User: The target is a polymerase nucleotidyl transferase domain-containing protein from Thermococcaceae.

Target sequence: MKEKALEVFLKRIKEKFGDEVQEIIVFGSYARGESEEESDIDVMIVGNVPLEDVIDISTEVLLEYGELISPIIISPEEFRRRNDSFIQTIKEEGIRV

Starting minibinder: NVDLRLVRDTGEPSTAVKDGFRFKLKQTRNPNYPFALVAYRDGGSRPVAVRYFADSATNDDVLRAVDEMIAELRQ

Reply: Every structure and binding effect here is computed rather than measured.

User: With the starting binder as the template, how does changing its proline 47 to lysine affect recognition of the target?

Reply: Recognition is predicted to suffer. Pro47 sits in a binder loop against the target's Leu62 and Gly66. The mutant has no reliable bound model, so the lysine's contacts are unknown. The template stays.

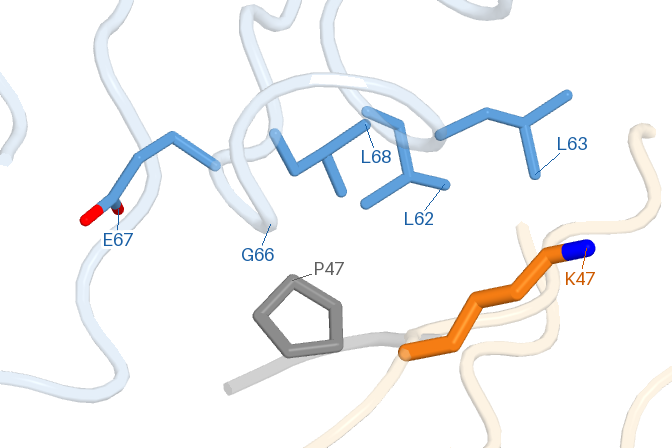
Proline 47 to lysine, overlaid on the template's pose near target Leu62 and Gly66, with the old side chain gray, the new one orange and target residues blue. Here and below, any dashes link polar atoms that lie close in one sampled model; only those that persist from model to model count as bonds in the text.

User: What happens to binding if asparagine 32 to glutamine accompanies proline 47 to lysine?

Reply: Predicted binding decreases. The binder's loop residue Asn32 has no stable target partner, and lengthening it does not rescue the Lys47 mutant, whose placement remains uncertain.

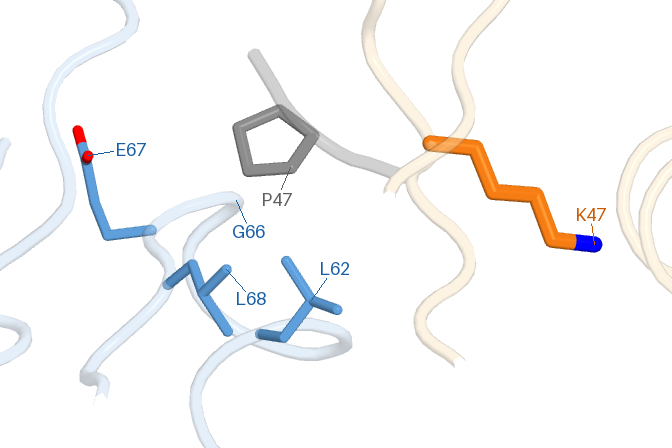
Proline 47 to lysine, overlaid on the template's pose near target Leu62 and Gly66.

User: How would you categorise proline 47 to lysine with valine 48 to leucine?

Reply: Affinity-reducing, by prediction. Val48, on the binder's fourth strand, only grazes target Leu62 and Leu63. Leucine offers more hydrophobic surface, but no dependable pose shows whether it reaches them.

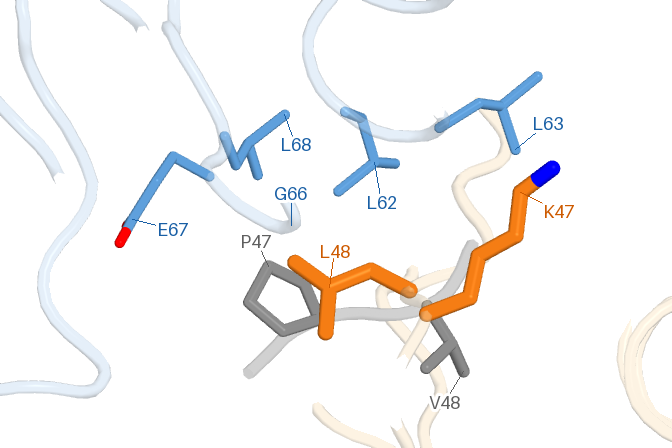
Valine 48 to leucine and proline 47 to lysine, overlaid on the template's pose near target Leu62, Leu63 and Gly66.

User: How does recognition respond to asparagine 30 to tyrosine plus tyrosine 52 to leucine?

Reply: It is expected to suffer. The binder's loop residue Asn30 rests against target Leu51 and Ile72 and hydrogen-bonds to the backbone of Pro71. Binder Tyr52, on the fourth strand, meets target Ile55. The mutant cannot be placed reliably, and neither replacement can be blamed alone.

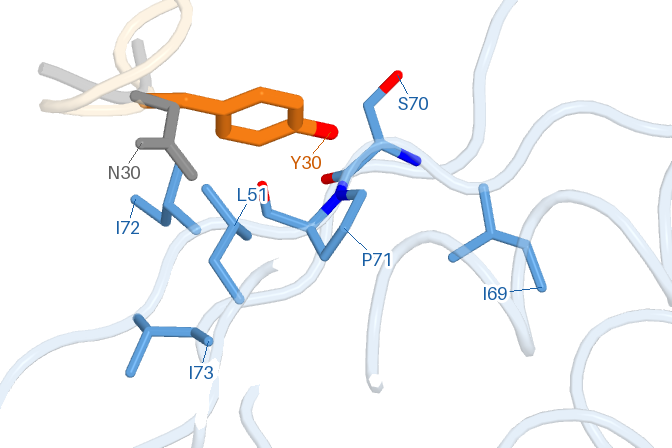
Asparagine 30 to tyrosine, overlaid on the template's pose near target Leu51, Pro71 and Ile72.

User: Take arginine 29 to lysine with tyrosine 40 to arginine. What happens to binding?

Reply: Modelled binding stays about level, so the template is unchanged. In the binder's loop, Lys29 keeps arginine's contacts with target Phe27 and Phe86, loses Ile72 and gains a salt bridge to Asp42. On the binder's third strand, Tyr40 only brushes target Glu38, whereas Arg40 lies against it and hydrogen-bonds to its backbone. Extra polar contacts need not bring a net gain.

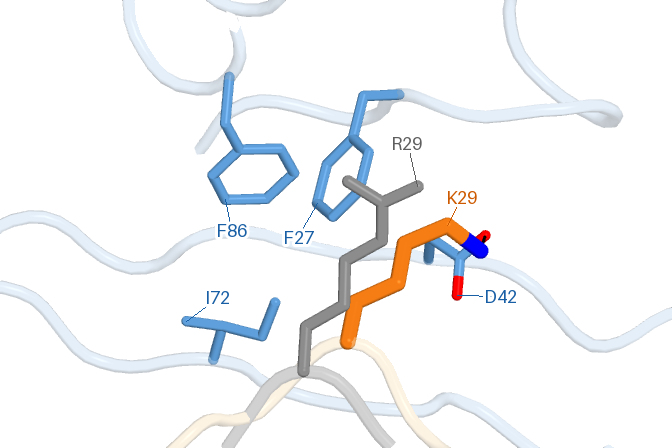
Arginine 29 to lysine, with target Phe27, Asp42, Ile72 and Phe86.

User: Is tyrosine 52 to serine affinity-enhancing, affinity-reducing or neutral?

Reply: Affinity-reducing, as computed. Binder Tyr52 leans on target Ile55, and a small polar serine probably cannot replace the ring's packing, though the mutant's pose is uncertain.

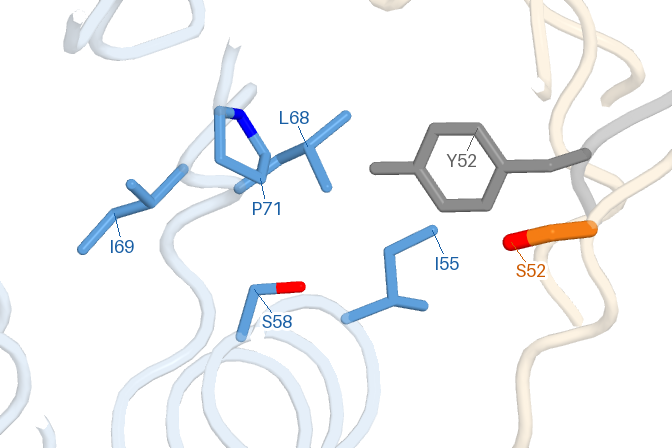
Tyrosine 52 to serine, with target Ile55 and Ser58.

User: What do tyrosine 33 to asparagine and valine 50 to tryptophan together do to recognition?

Reply: Predicted recognition suffers. The binder's loop residue Tyr33 touches target Leu51 and hydrogen-bonds to Glu52, while its fourth-strand Val50 sits against target Leu62 and Leu68. Lost reach at 33 or excess bulk at 50 could be responsible, but there is no trustworthy pose to examine.

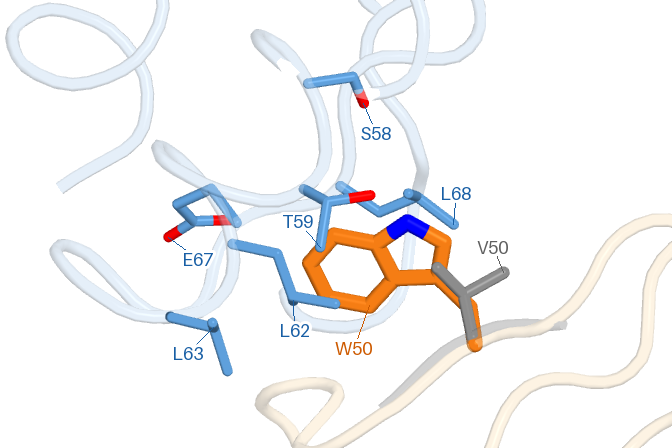
Valine 50 to tryptophan, overlaid on the template's pose near target Leu62 and Leu68.

User: What happens to binding with asparagine 32 to glutamine alone?

Reply: Binding is predicted to increase. Where Asn32 has no steady partner, Gln32 settles against target Leu51, plausibly because its extra methylene gives it the reach. Binder Arg29 loses contact with target Phe27, but this mutant still becomes the template.

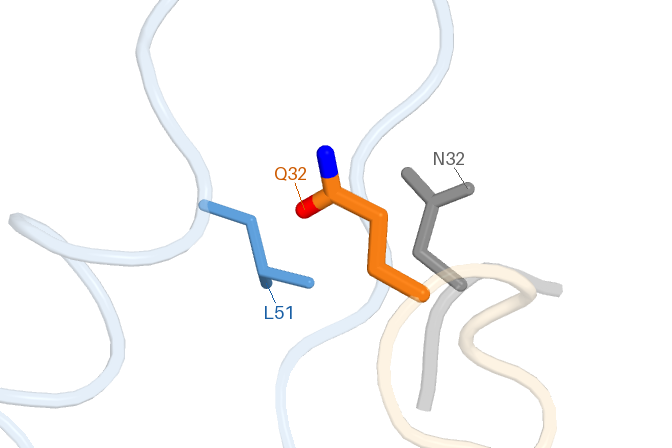
Asparagine 32 to glutamine, with target Leu51.

User: Categorise tyrosine 33 to histidine.

Reply: Affinity-reducing, in the prediction. The template's Tyr33 lies against target Leu51, Glu52 and Ile55 and hydrogen-bonds to that glutamate. A smaller, more polar ring may cover this patch poorly, although the mutant's placement is unresolved.

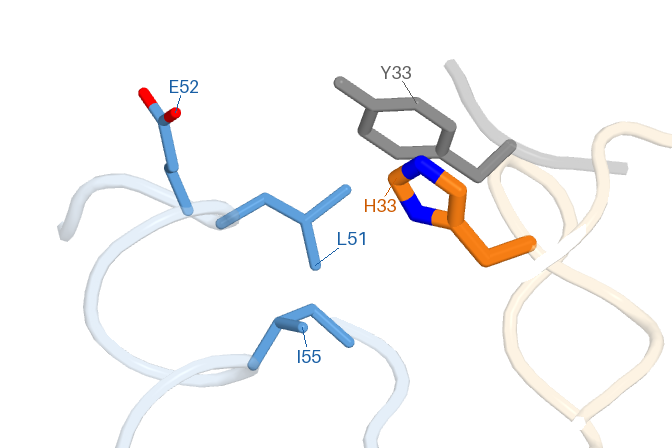
Tyrosine 33 to histidine, with target Leu51, Glu52 and Ile55.

User: On this template, how do proline 47 to lysine and valine 48 to leucine affect recognition?

Reply: Modelled recognition suffers greatly. Binder Pro47 now touches target Leu62, Gly66, Glu67 and Leu68, so there may be more to lose, while binder Val48 still only skims the surface. No convincing pose emerges for the mutant.

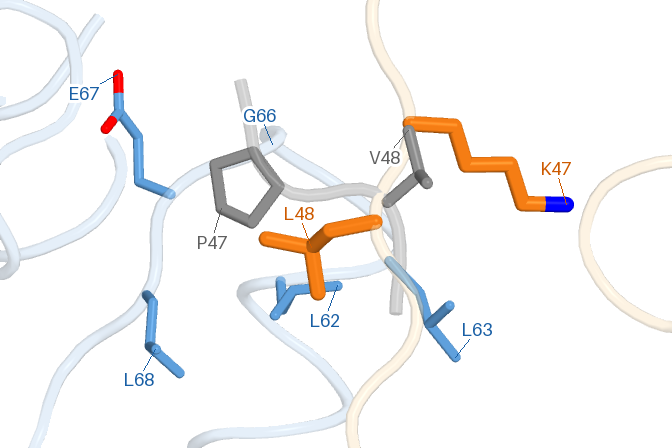
Valine 48 to leucine and proline 47 to lysine, overlaid on the template's pose near target Leu62, Gly66, Glu67 and Leu68.

User: Suppose the replacement is alanine 49 to glycine. What happens to binding?

Reply: Predicted binding increases, and Gly49 joins the template. Either residue at this fourth-strand position makes only glancing contact with target Leu62, so the contacts do not explain the gain.

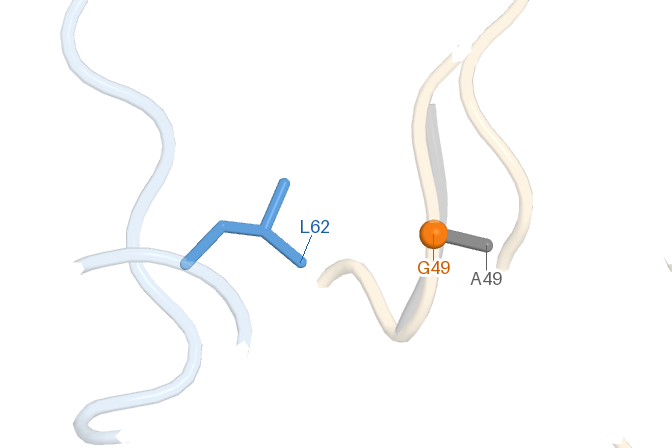
Alanine 49 to glycine, with target Leu62.

User: Which category fits lysine 26 to arginine with asparagine 30 to lysine?

Reply: Affinity-reducing, as modelled. On the binder's second strand, Arg26 preserves the salt bridge to target Asp40. Binder Lys30 keeps target Ile72 but exchanges Leu51 and the Pro71 hydrogen bond for Ser70 and a salt bridge to Asp42. Binder Gln32 and Tyr33 gain bonds to the target backbone, but Tyr33 loses target Glu52, and binder Arg22 loses its salt bridge to target Glu38. The rearrangement may cost more than it returns.

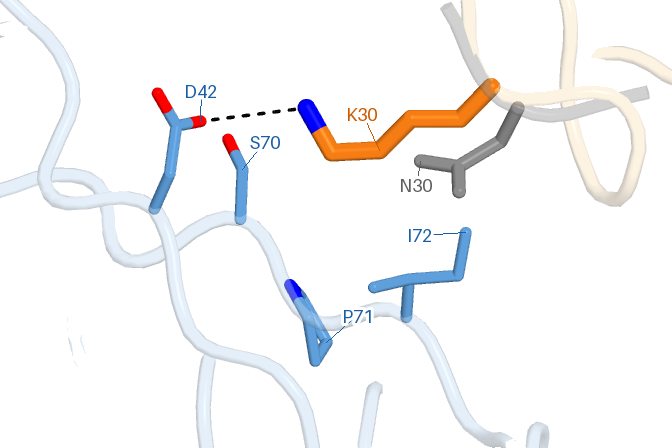
Asparagine 30 to lysine, with the old binder overlaid on the new pose near target Asp42, Ser70, Pro71 and Ile72.

User: How does glutamine 32 to tyrosine affect recognition?

Reply: Recognition is predicted to suffer badly. Tyr32 hardly reaches target Leu51, while binder Tyr33 and Pro47 lose packing against target Glu52 and Glu67, respectively. A rigid ring seems to fit here less well than flexible glutamine.

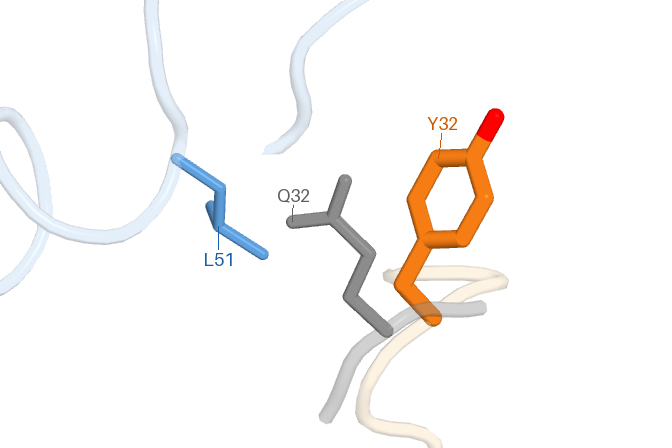
Glutamine 32 to tyrosine, with target Leu51.

User: What does tyrosine 33 to histidine do to binding now that Gly49 is present?

Reply: Computed binding decreases. His33 keeps the hydrogen bond to target Glu52 but loses tyrosine's packing against that residue and Ile55. This suggests that the hydrogen bond alone is not enough.

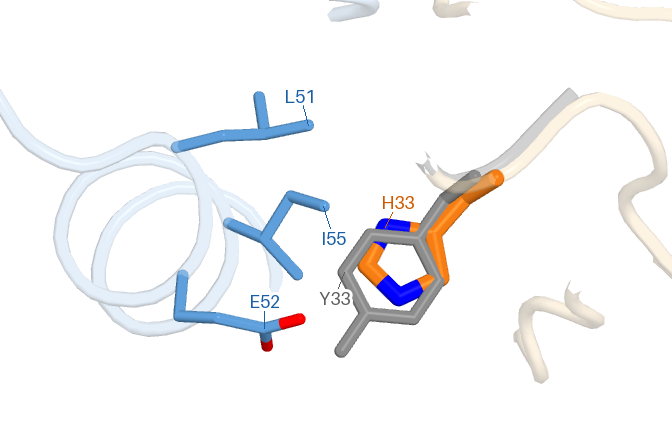
Tyrosine 33 to histidine, with target Leu51, Glu52 and Ile55.

User: Categorise asparagine 30 to leucine combined with valine 48 to leucine.

Reply: Affinity-enhancing, by prediction, and both enter the template. Leu30 gives up the hydrogen bond to target Pro71 but stays against Leu51 and Ile72, hydrophobic neighbours that plausibly suit it. Binder Leu48 remains peripheral. Binder Arg46 gains a salt bridge to target Glu37 as binder Ser45 loses its hydrogen bond there, and binder Val50 picks up target Leu68. Neither replacement can take sole credit.

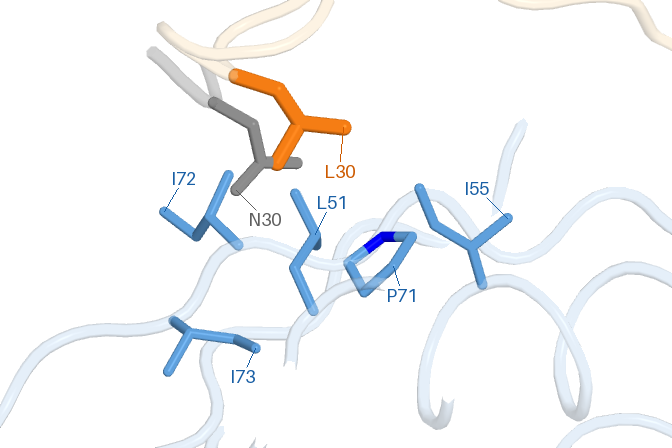
Asparagine 30 to leucine, with target Leu51, Pro71 and Ile72.

User: How does recognition change with glycine 44 to glutamate and proline 47 to lysine?

Reply: Predicted recognition improves, making this the template. Loop position 44 only grazes target Glu38 either way. Pro47 touches target Gly66 and Glu67, whereas Lys47 lies along Leu62, Gly66 and Leu68 and hydrogen-bonds to the backbone of Glu38. It also bonds backbone to backbone with Gly66, perhaps using the amide hydrogen that proline lacks.

Binder Arg46 leaves target Glu37 for Tyr65 and the backbone of Glu64, while binder Lys24 and Arg29 lose target Glu38 and Phe86, respectively. Since Lys47 fares poorly in earlier mutants, any benefit from it probably depends on Glu44 or the updated template.

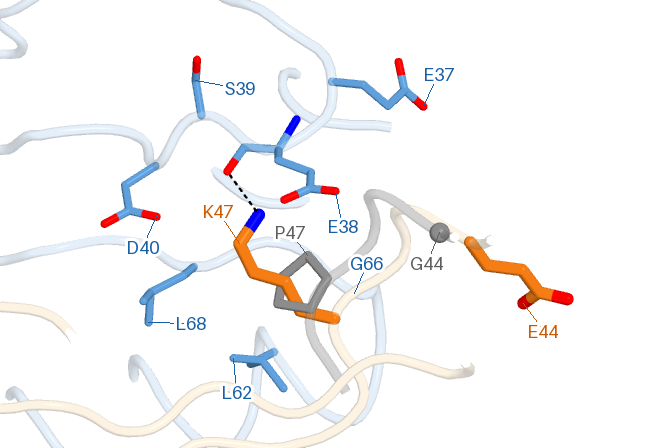
Proline 47 to lysine and glycine 44 to glutamate, with target Glu38, Leu62, Gly66 and Leu68.

User: What happens to binding with arginine 29 to glutamine and lysine 47 to arginine?

Reply: Binding is expected to decrease. Binder position 29 shifts from target Phe27 to Ile72. Binder Arg47 adds backbone hydrogen bonds and salt bridges to target Asp40 and Glu67, and binder Lys24 regains target Glu38. However, Arg47 leaves target Leu68 and approaches the target's positive Lys2. That repulsion, or the loss of Arg29, may outweigh the gains.

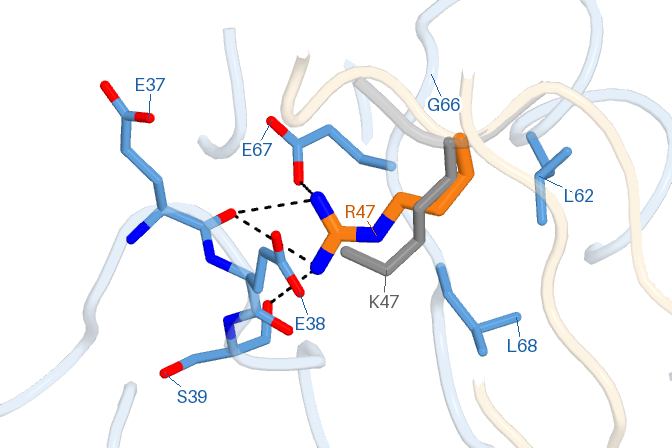
Lysine 47 to arginine, with target Glu37, Glu38, Ser39, Gly66 and Glu67.

User: How would you categorise arginine 46 to tyrosine?

Reply: Strongly affinity-reducing, as predicted. The binder's loop residue Arg46 hydrogen-bonds to the backbone of target Glu64 and Tyr65 and rests on Tyr65 and Gly66. Tyrosine probably cannot reproduce the bonds of that flexible donor, and the mutant has no dependable pose.

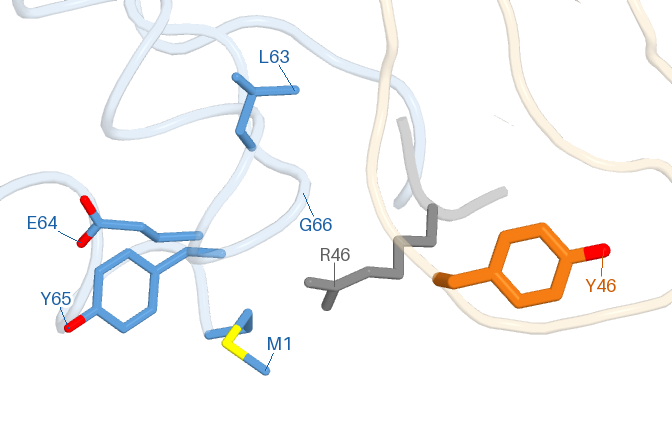
Arginine 46 to tyrosine, overlaid on the template's pose near target Glu64, Tyr65 and Gly66.

User: What is the effect of tyrosine 52 to isoleucine on recognition?

Reply: Modelled recognition suffers severely. Binder Tyr52 covers target Ile55, and the mutant cannot be placed with confidence. With serine also unfavourable, the ring's shape and reach seem to matter beyond hydrophobicity alone.

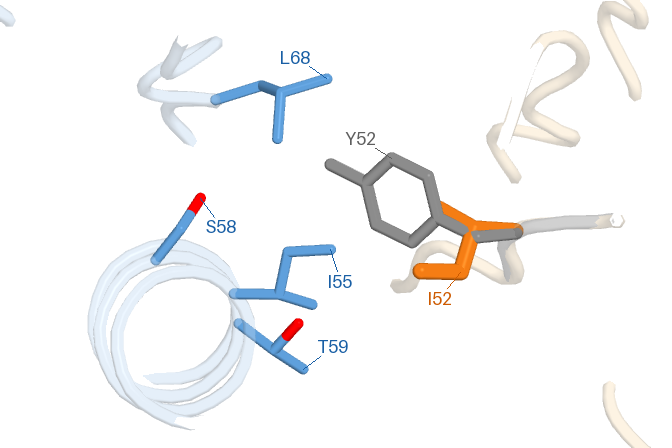
Tyrosine 52 to isoleucine, overlaid on the template's pose near target Ile55, Ser58 and Thr59.

User: Which design ranks best overall?

Reply: The template carrying Leu30, Gln32, Glu44, Lys47, Leu48 and Gly49. It is predicted to bind far better than the start, with a confidently modelled interface.

Its sequence: NVDLRLVRDTGEPSTAVKDGFRFKLKQTRLPQYPFALVAYRDGESRKLGVRYFADSATNDDVLRAVDEMIAELRQ

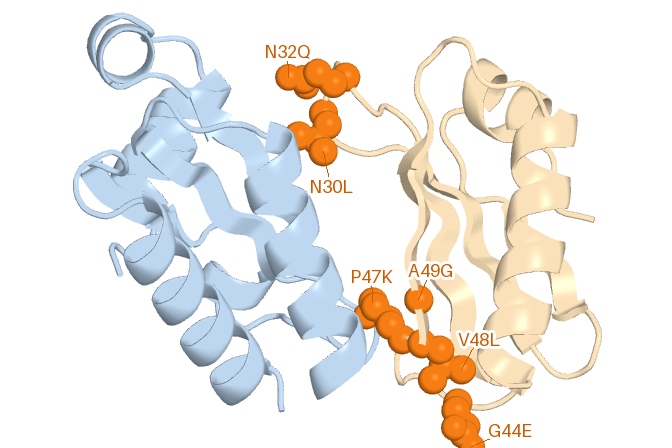
The whole final complex, with the target pale blue, the binder pale orange and side chains that differ from the start as orange spheres.

User: What does this target want from a binder?

Reply: The predictions favour covering the target's hydrophobic Leu51, Ile55 and Ile72 with leucine at binder position 30, glutamine at 32 and tyrosines at 33 and 52, with Tyr33 also bonding to target Glu52. Positive side chains at binder 22 and 26 pair with the target's acidic Glu38 and Asp40. Along target residues 62 to 68, they favour the binder's long hydrogen-bond donors Arg46 and Lys47 and its compact Val50, with glycine at 49 for reasons that remain unclear.

They disfavour smaller side chains at binder 33 or 52 and tyrosine at 32 or 46. Lys47 is favoured only alongside Glu44 on the later template, and mutants that trade existing packing for extra salt bridges show no predicted gain.